The binder covers a patch of loops and neighbouring helices on a thioredoxin-dependent peroxiredoxin from Candidatus Peregrinibacteria. It is an antibody Fv, and each variant is compared with the running best, at first the starting design. Every structure and outcome here is computed, and none has been measured.

Target: MVLHSGDSAPAFSASDQSGSIHALHDYFGRWLLLYFYPKDDTPGCTKEACGFRDHYAHLSKQIAILGVSKDDAASHKLFAEKFALPFPLLADSDRVIITAYGADGVFFPKRVSFLIDPHGTIAKIYDTIDCDSHAEEVHRDITANM

Starting design: VH: EVQLVESGGGLVQPGGSLRLSCAASGFTFSRYFMSWVRQAPGKGLEWVSVINNGGNANYADSVKGRFTISRHNSKNTLYLQMNSLRAEDTAVYYCARLYGTGFVWGQGTTVTVSS VL: DIVMTQSPSFLSASVGDRVTITCRASQGISKRLAWYQQKPGKAPKLLIYAADQLESGVPSRFSGSGSGTEFTLTISSLQPEDFATYYCQQSNKNFITTFGQGTKLEIK

A model of the two together, with the target as the first chain:
């Protein structure tokens, strides 16, 4: 599936590392970054998650952040604890969310992020990501658009 | 459950001022866009204003310069300061939270502008 | 401002009828559309958001369709509690919002 800016974001519902359920409609009325990554506790995925963590004091004032991979909640919990990640990681072991967002790769989910506006509309798709600078990129985009 | 409770409506003379309040509960108020929508007696719905979570606002042309939307995030309260009131401002005023492309509504508070 | 035009303004129908209300936007709005039901003395109730997503607790006889400039609310089998005024509403990328003028649905 190919999504574009202006499309309605596909609905989702999944557990995070703590067992809490997150659905798209829980985020209506506020900005949401839904980011997809290949696998917990790998070098690129760790850089990306830690980037969001390091900018979280500012980002969380304006935007919710959800990470998605096919790792289970137990794996997400270890990853979040190891790196003190302050945002939910959604367990998509059945790839329902990954497939709905067109983030399937050959063996792992693609590294792609979706900025979703308060209507639940895709405002921006990030399909070329530098793991070292992605959180700063998102921060600049939110500031420019808010 | 999301709850929005408006207050501060009443009878006021033309040229007068009134401040409406909306007490919000059941969600993290500080993170959501909020709106006021009004309905004159026997008429349709008219959007008045929106405020984002950072305090930036937009207004309908009919109220621009006279009404000010604001929020106090630690008190979970939305406000509408209405100045230079006119007879055509007579309406039920609804507090509303953005939900997808629509709104979740309060029960409204009545403002009557009459001599 | 984006003008929303509803059709018809008044509709008379019987219980069990299939009812269709249309809404036309003066500019393309993608699926940034909602439908409301309002009964006298009550706040509007959200029926449909994103043009075609049924809100929780709304009966399945209600449905929405459309994208761009043309939108439809359908009630597949009218019930006594469905006699009300219906509004469409758009909200643009800057969250400036306009409503249709309303459609009053009356019992025949």
């Amino acid at each position: 599936m190919v999504l574009h800016s202006g499309d309605s974001a596909p609905a989702f519902s999944a557990s995070d590392q703590s067992g809490s359920i997150h659905a798209l409609h829980d985020y209506f009325g506020r900005w949401l970054l839904l980011y997809f990554y290949p696998k917990d506790d790998t070098p690129g995925c760790t850089k990306e998650a830690c980037g969001f963590r390091d900018h979280y004091a500012h980002l969380s004032k304006q935007i919710a952040i959800l990470g998605v991979s096919k790792d289970d909640a137990a794996s997400h919990k270890l990853f979040a604890e190891k790196f003190a990640l302050p945002f939910p990681l959604l367990a998509d072991s059945d790839r329902v969310i990954i497939t709905a967002y067109g983030a399937d790769g050959v063996f792992f989910p693609k590294r792609v992020s979706f900025l979703i506006d308060p209507h639940g509309t895709i405002a921006k798709i990030y399909d070329t990501i530098d793991c070292d600078s992605h959180a700063e990129e998102v921060h600049r985009d939110i500031t420019a658009n808010m | 459950e999301v709850q929005l409770v408006e207050s501060g409506g009443g009878l006021v003379q033309p040229g007068g001022s009134l401040r409406l309040s909306c007490a919000a509960s059941g969600f993290t108020f500080s993170r959501y866009f909020m709106s006021w929508v009004r309905q004159a007696p026997g008429k349709g719905l008219e959007w008045v204003s929106v405020i984002n979570n950072g305090g930036n606002a937009n207004y309908a042309d009919s109220v621009k310069g006279r009404f000010t939307i604001s929020r106090h995030n630690s008190k979970n309260t939305l406000y509408l300061q209405m100045n230079s009131l006119r007879a055509e401002d007579t309406a039920v005023y609804y507090c509303a939270r953005l939900y997808g492309t629509g709104f979740v509504w309060g029960q409204g508070t009545t403002v009557t502008v009459s001599s | 401002d984006i003008v929303m035009t509803q059709s018809p303004s008044f509709l008379s129908a019987s219980v069990g009828d299939r009812v269709t209300i249309t809404c036309r936007a003066s500019q393309g709005i993608s699926k940034r559309l909602a439908w409301y039901q309002q009964k006298p003395g009550k706040a509007p109730k959200l029926l449909i958001y994103a043009a075609d997503q049924l809100e929780s607790g709304v009966p399945s006889r209600f449905s929405g369709s459309g994208s761009g400039t043309e939108f439809t609310l359908t009630i597949s089998s009218l019930q006594p509690e469905d006699f009300a005024t219906y509004y469409c509403q758009q909200s643009n990328k800057n969250f400036i919002t306009t409503f249709g003028q309303g459609t009053k649905l009356e019992i025949k």

Numbering is sequential along each chain. Binder residues are marked heavy or light, and unmarked residues belong to the target.

## Lysine and leucine

What do the conservative mutations heavy R31->K/light F95->L do? They bring a large predicted loss. Heavy R31, in CDR-H1, starts against the like-charged R30, while light F95, in CDR-L3, rests on P118 and H119. The variant cannot be placed reliably on the target, so neither mutation can be singled out.

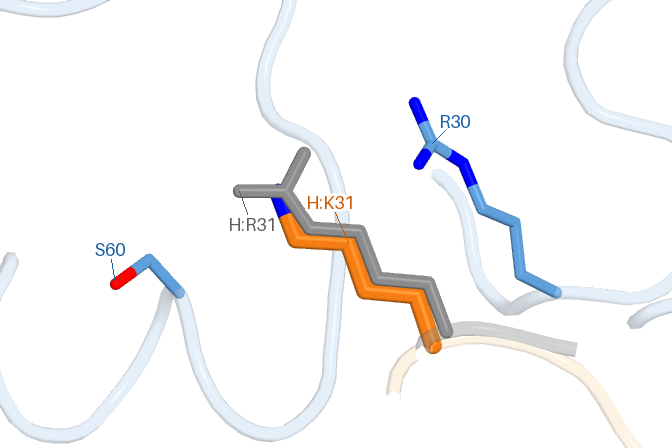
Heavy R31->K near R30 and S60, with the old side chain gray, the new one orange and target residues blue. Throughout, dashed lines are the polar contacts of just the one model drawn; the text counts only contacts that most of the models share.

## Reversing a charge

How does heavy R31->D/N53->G fare? It is expected to help, and becomes the running best. Heavy D31 forms a salt bridge with R30, plausibly turning repulsion into attraction. In CDR-H2, heavy G53 gives up asparagine's hydrogen bond to the K61 backbone, while heavy F33 and N52 gain contact with M146.

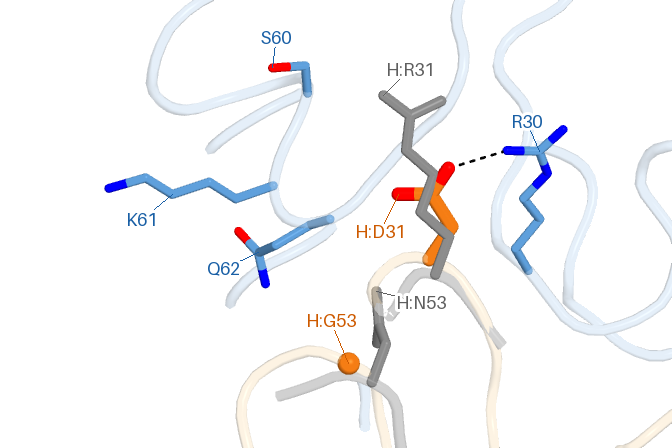
Heavy R31->D/N53->G with R30, S60, K61 and Q62.

## Hydroxyls and bulk

What follows from heavy Y32->F/G100->Y/light S91->M? A large loss is predicted, with no dependable binding geometry. Heavy Y32 had hydrogen-bonded to the D26 backbone and light S91 to H119, and both lose their hydroxyls. Tyrosine may also crowd the space at heavy G100, where CDR-H3 skims the target.

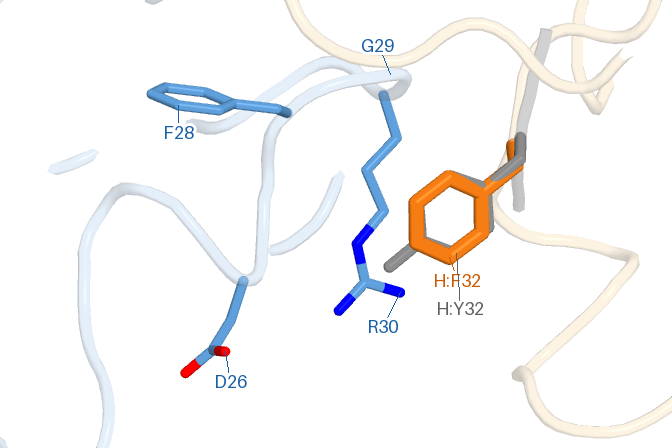
Heavy Y32->F with D26, F28, G29 and R30.

## Three hydrophobic side chains

Does heavy D31->I/light Y49->M/F95->M help? It is expected to hurt. Heavy I31 touches R30, Q62 and I63 but cannot form the salt bridge. The methionines keep the aromatics' partners, F28 for light 49 and P118 and H119 for light 95. H119 trades the light S91 side chain for hydrogen bonds to the binder's backbone, which apparently do not make up the difference.

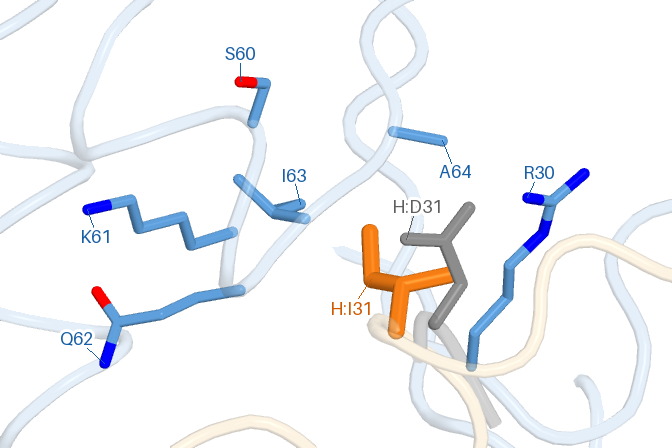
Heavy D31->I with R30, Q62 and I63.

## Two positive charges

Is there room for heavy I51->R/light S91->K? The prediction is a large loss, and the binding mode becomes uncertain. Heavy I51 only grazed M146, whereas light S91 sat against H119 and hydrogen-bonded to it. Long, charged side chains may fit poorly at either site.

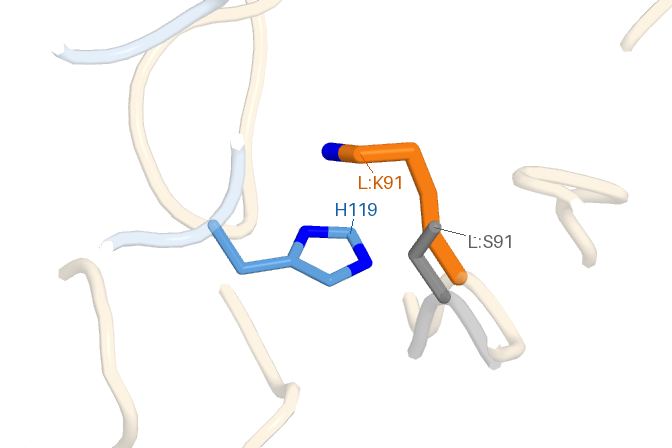
Light S91->K beside H119.

## Exchanging three rings

What about heavy Y32->D/F33->T/Y99->H? This variant is expected to hurt badly and has no trustworthy placement. Heavy Y32 covered F28 through R30, heavy F33 met W31, P118 and M146, and heavy Y99 leaned on F28. Smaller, more polar residues probably cover this surface poorly.

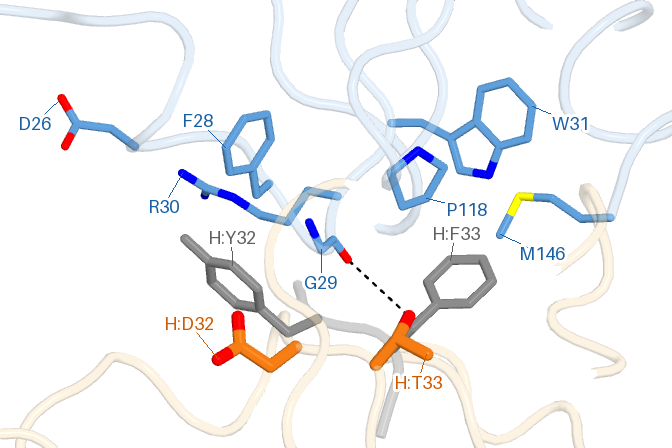
Heavy Y32->D/F33->T with D26, F28, G29, R30, W31 and P118.

## Glutamate and glycine

How does the interface take heavy L98->E/light S91->G? The predicted loss is large. Heavy E98, in CDR-H3, hydrogen-bonds to H119 but gives up leucine's packing against G29, P118 and H119. Light G91 cannot keep serine's hydrogen bond, and light R32 also leaves H119. One new polar contact seems poor compensation.

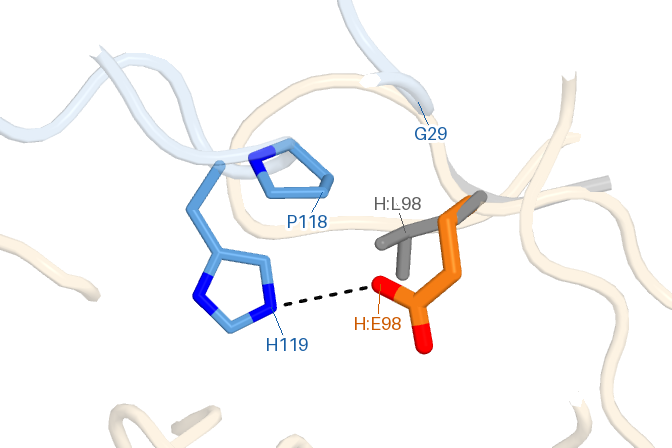
Heavy L98->E with G29, P118 and H119.

## Leucine and glutamine

Where does heavy F33->L/L98->Q lead? It leads to a large predicted loss. Heavy L33 keeps the backbone hydrogen bond with G29 and still touches P118, but drops W31 and M146. Heavy Q98 retains only G29, and light S91 no longer packs against H119. Thinner packing is the likely cost.

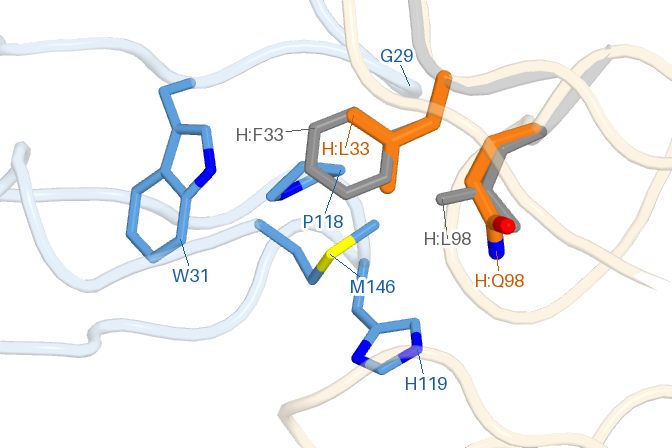
Heavy F33->L/L98->Q with G29, W31, P118, H119 and M146.

## An acid and an aromatic

What happens with heavy Y32->D/light N92->F? The pair is expected to hurt considerably. Heavy D32 loses the bond to D26 and merely brushes F28 through R30, while light F92 stays as marginal to H119 as asparagine was. Light S91 and R32 both let go of H119, and the latter's new bonds to D117 and T121 evidently fall short.

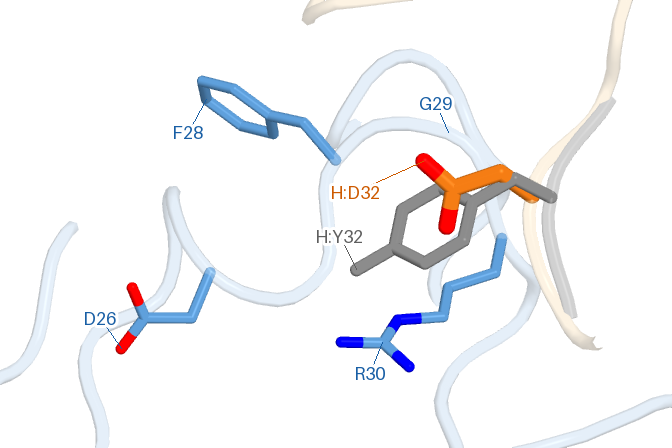
Heavy Y32->D with D26, F28, G29 and R30.

## Within the heavy loops

Can the binder accommodate heavy I51->V/Y99->D/G100->S? A large loss is predicted, leaving its position unresolved. Heavy I51 and G100 made only glancing contacts, but heavy Y99 lay against F28. Aspartate is an unlikely partner for that ring, and replacing glycine may also restrict the loop.

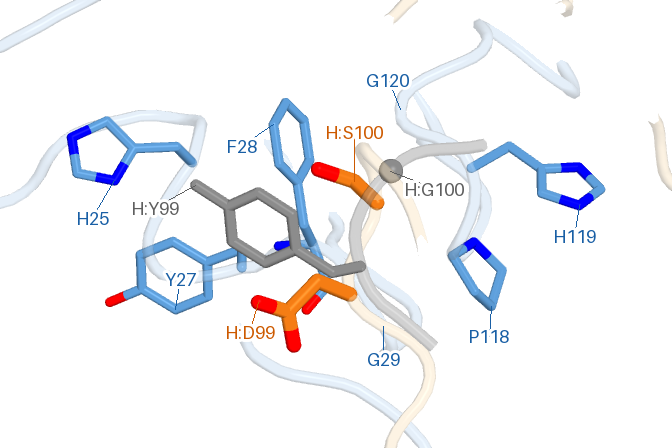
Heavy G100->S/Y99->D, laid onto the earlier design's pose, with F28, G29, P118 and H119.

## Histidine and arginine

What does heavy T28->H/L98->R offer? It gives a predicted gain and becomes the running best. Heavy H28 just reaches R30, where threonine had no stable contact. Heavy R98 keeps G29 and P118, perhaps through its long aliphatic stem, but both it and light S91 lose packing against H119. These contacts do not explain the gain.

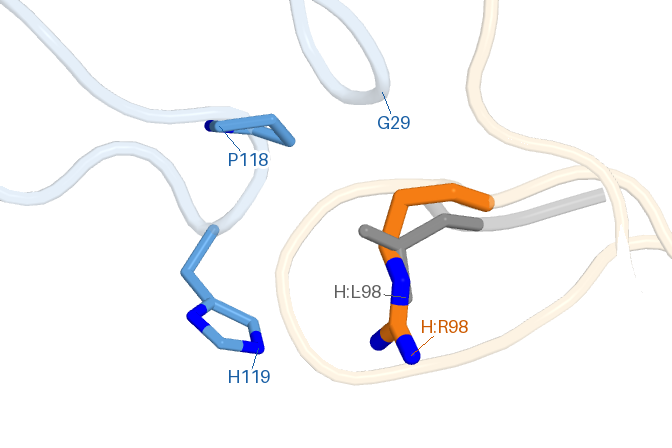
Heavy L98->R with G29, P118 and H119.

## Two tyrosines and a glycine

How does heavy D31->Y/F33->Y/light R32->G compare? It is expected to hurt. Heavy Y33 adds a hydrogen bond to W31 but leaves M146, as do heavy V50 and light F95. Heavy Y31 touches R30 without the salt bridge, and light G32 abandons arginine's contact with H119. Together these losses may outweigh the new bond.

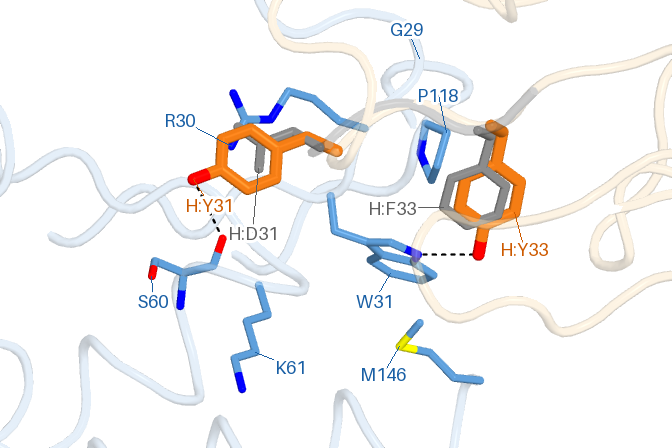
Heavy F33->Y/D31->Y with G29, R30, W31, P118 and M146.

## Like for like

Are heavy Y99->W/light R32->K interchangeable with the originals? The variant brings a large predicted loss, with no convincing fit. Heavy Y99 met F28 and light R32 met H119. Each replacement keeps its chemical class, so shape may matter, though which mutation is responsible is unclear.

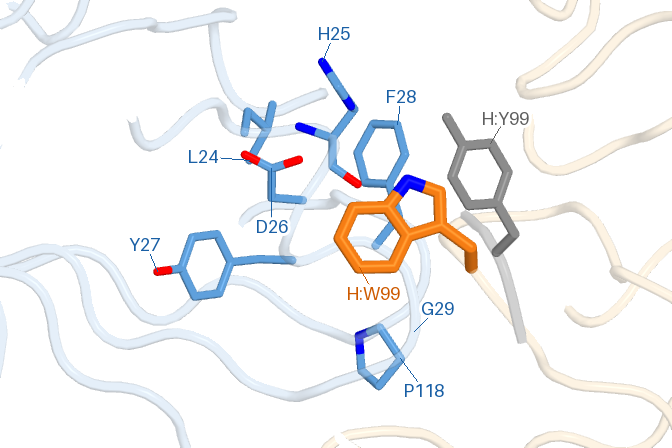
Heavy Y99->W, laid onto the earlier design's pose, with H25, D26, F28 and G29.

## Across the heavy CDRs

What comes of heavy Y32->D/N52->F/T101->S? It is expected to hurt greatly, and its placement is unreliable. Heavy Y32 had bonded to D26, heavy N52 touched M146 and heavy T101 touched H119. Every variant with heavy D32 suffers a large predicted loss, which casts suspicion on it, though it never appears alone.

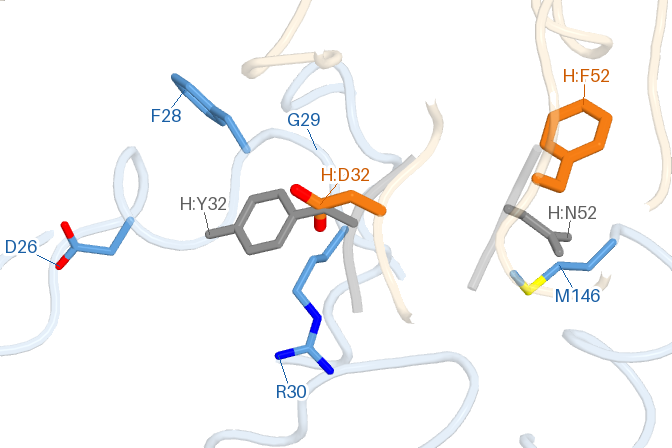
Heavy Y32->D/N52->F with D26, G29, R30 and M146.

## Lysine, tyrosine and asparagine

And heavy D31->K/F33->Y/G53->N? A gain is predicted, making this the running best. Heavy K31 loses the salt bridge but stays against R30 and hydrogen-bonds to the S60 backbone. Heavy Y33 bonds to W31, and the restored heavy N53 to the K61 and Q62 backbones. Packing at M146 passes from several residues to heavy N53, and heavy N56 bonds to its backbone.

This network plausibly outweighs the salt bridge. Heavy K31 and Y33 each appeared earlier in predicted losses, so their partner mutations seem to matter.

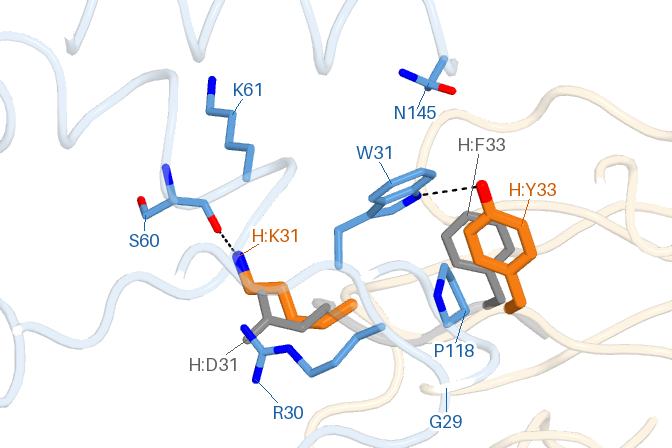
Heavy F33->Y/D31->K with G29, R30, W31, S60 and P118.

## Three starting residues

What if heavy K31->R/Y33->F/R98->L is applied? The result is a large predicted loss. Heavy R31 puts like charges together at R30 and lacks the S60 bond, while heavy F33 lacks the W31 bond. Heavy L98 only skims G29, P118 and H119, which arginine was contacting. Heavy H28 remains, so it seems insufficient by itself to sustain the gains.

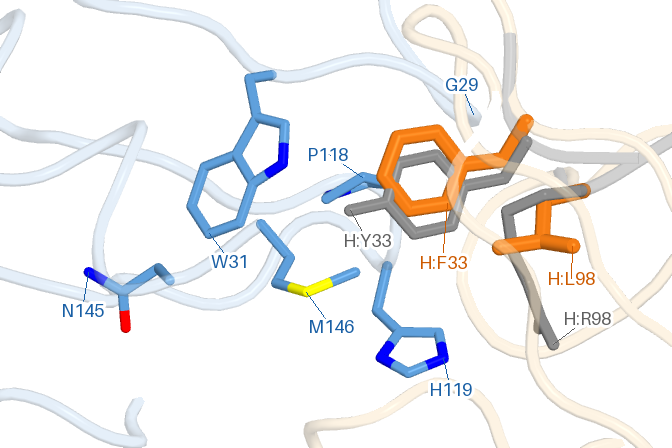
Heavy Y33->F/R98->L with G29, W31, P118 and H119.

## Tryptophan and isoleucine

How does heavy Y32->W/light Y49->I turn out? It is expected to hurt substantially. Heavy W32 still covers G29 and R30 but bonds to the backbone of F28 instead of D26, and the framework residue light I49 keeps F28. Heavy K31 now lies near the charge of R30, heavy R98 leaves H119, and light S91 bonds to H119 through its backbone instead. The larger ring may shift the whole fit.

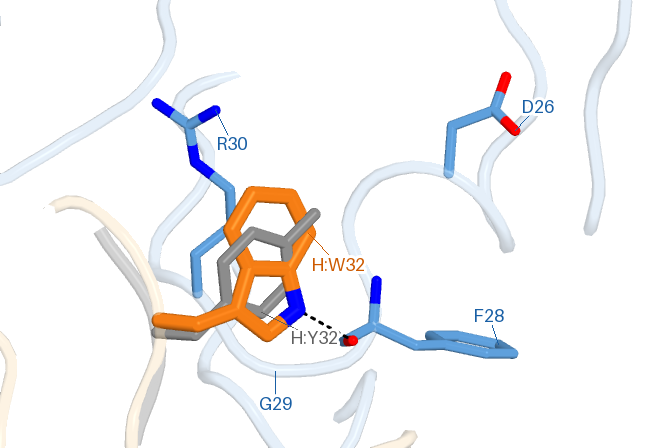
Heavy Y32->W with D26, F28, G29 and R30.

## What the target wants

The overall best comes from the heavy D31->K/F33->Y/G53->N variant. It differs from the start by heavy T28->H/R31->K/F33->Y/L98->R, a large predicted gain with a confidently modelled interface.

Final design: VH: EVQLVESGGGLVQPGGSLRLSCAASGFHFSKYYMSWVRQAPGKGLEWVSVINNGGNANYADSVKGRFTISRHNSKNTLYLQMNSLRAEDTAVYYCARRYGTGFVWGQGTTVTVSS VL: DIVMTQSPSFLSASVGDRVTITCRASQGISKRLAWYQQKPGKAPKLLIYAADQLESGVPSRFSGSGSGTEFTLTISSLQPEDFATYYCQQSNKNFITTFGQGTKLEIK

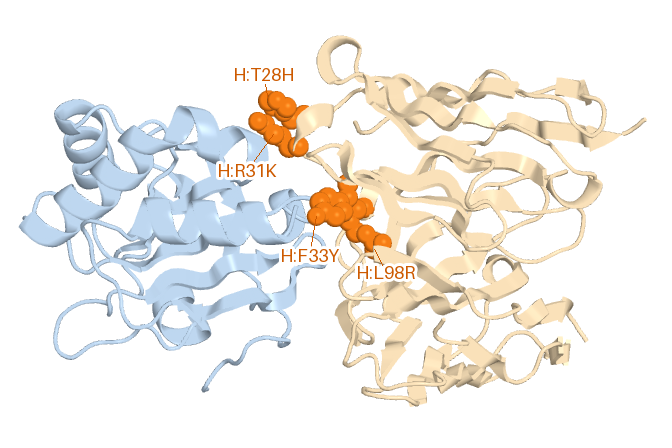
The final complex, with the target pale blue, the binder pale orange and side chains that differ from the start as orange spheres.

The predictions favor aromatics around the target's F28 to W31 loop: tyrosine at heavy 32 to reach the D26 backbone, tyrosine at heavy 33 to bond with W31, and tyrosines at heavy 99 and light 49 against F28. At P118 and H119 they favor a long arginine at heavy 98, a small hydrogen-bonding serine at light 91, and retaining light R32 and F95.

Heavy 31 does best with a polar partner: aspartate pairs with R30, and lysine, alongside heavy Y33 and N53, reaches S60. Asparagines at heavy 53 and 56 suit the backbone at K61, Q62 and M146.

The predictions disfavor arginine facing R30 from heavy 31, glutamate or glutamine at heavy 98, smaller non-aromatic residues at heavy 33, and replacing heavy Y32, heavy Y99 or light S91. Because mutations always come in groups, each single-position preference remains an inference.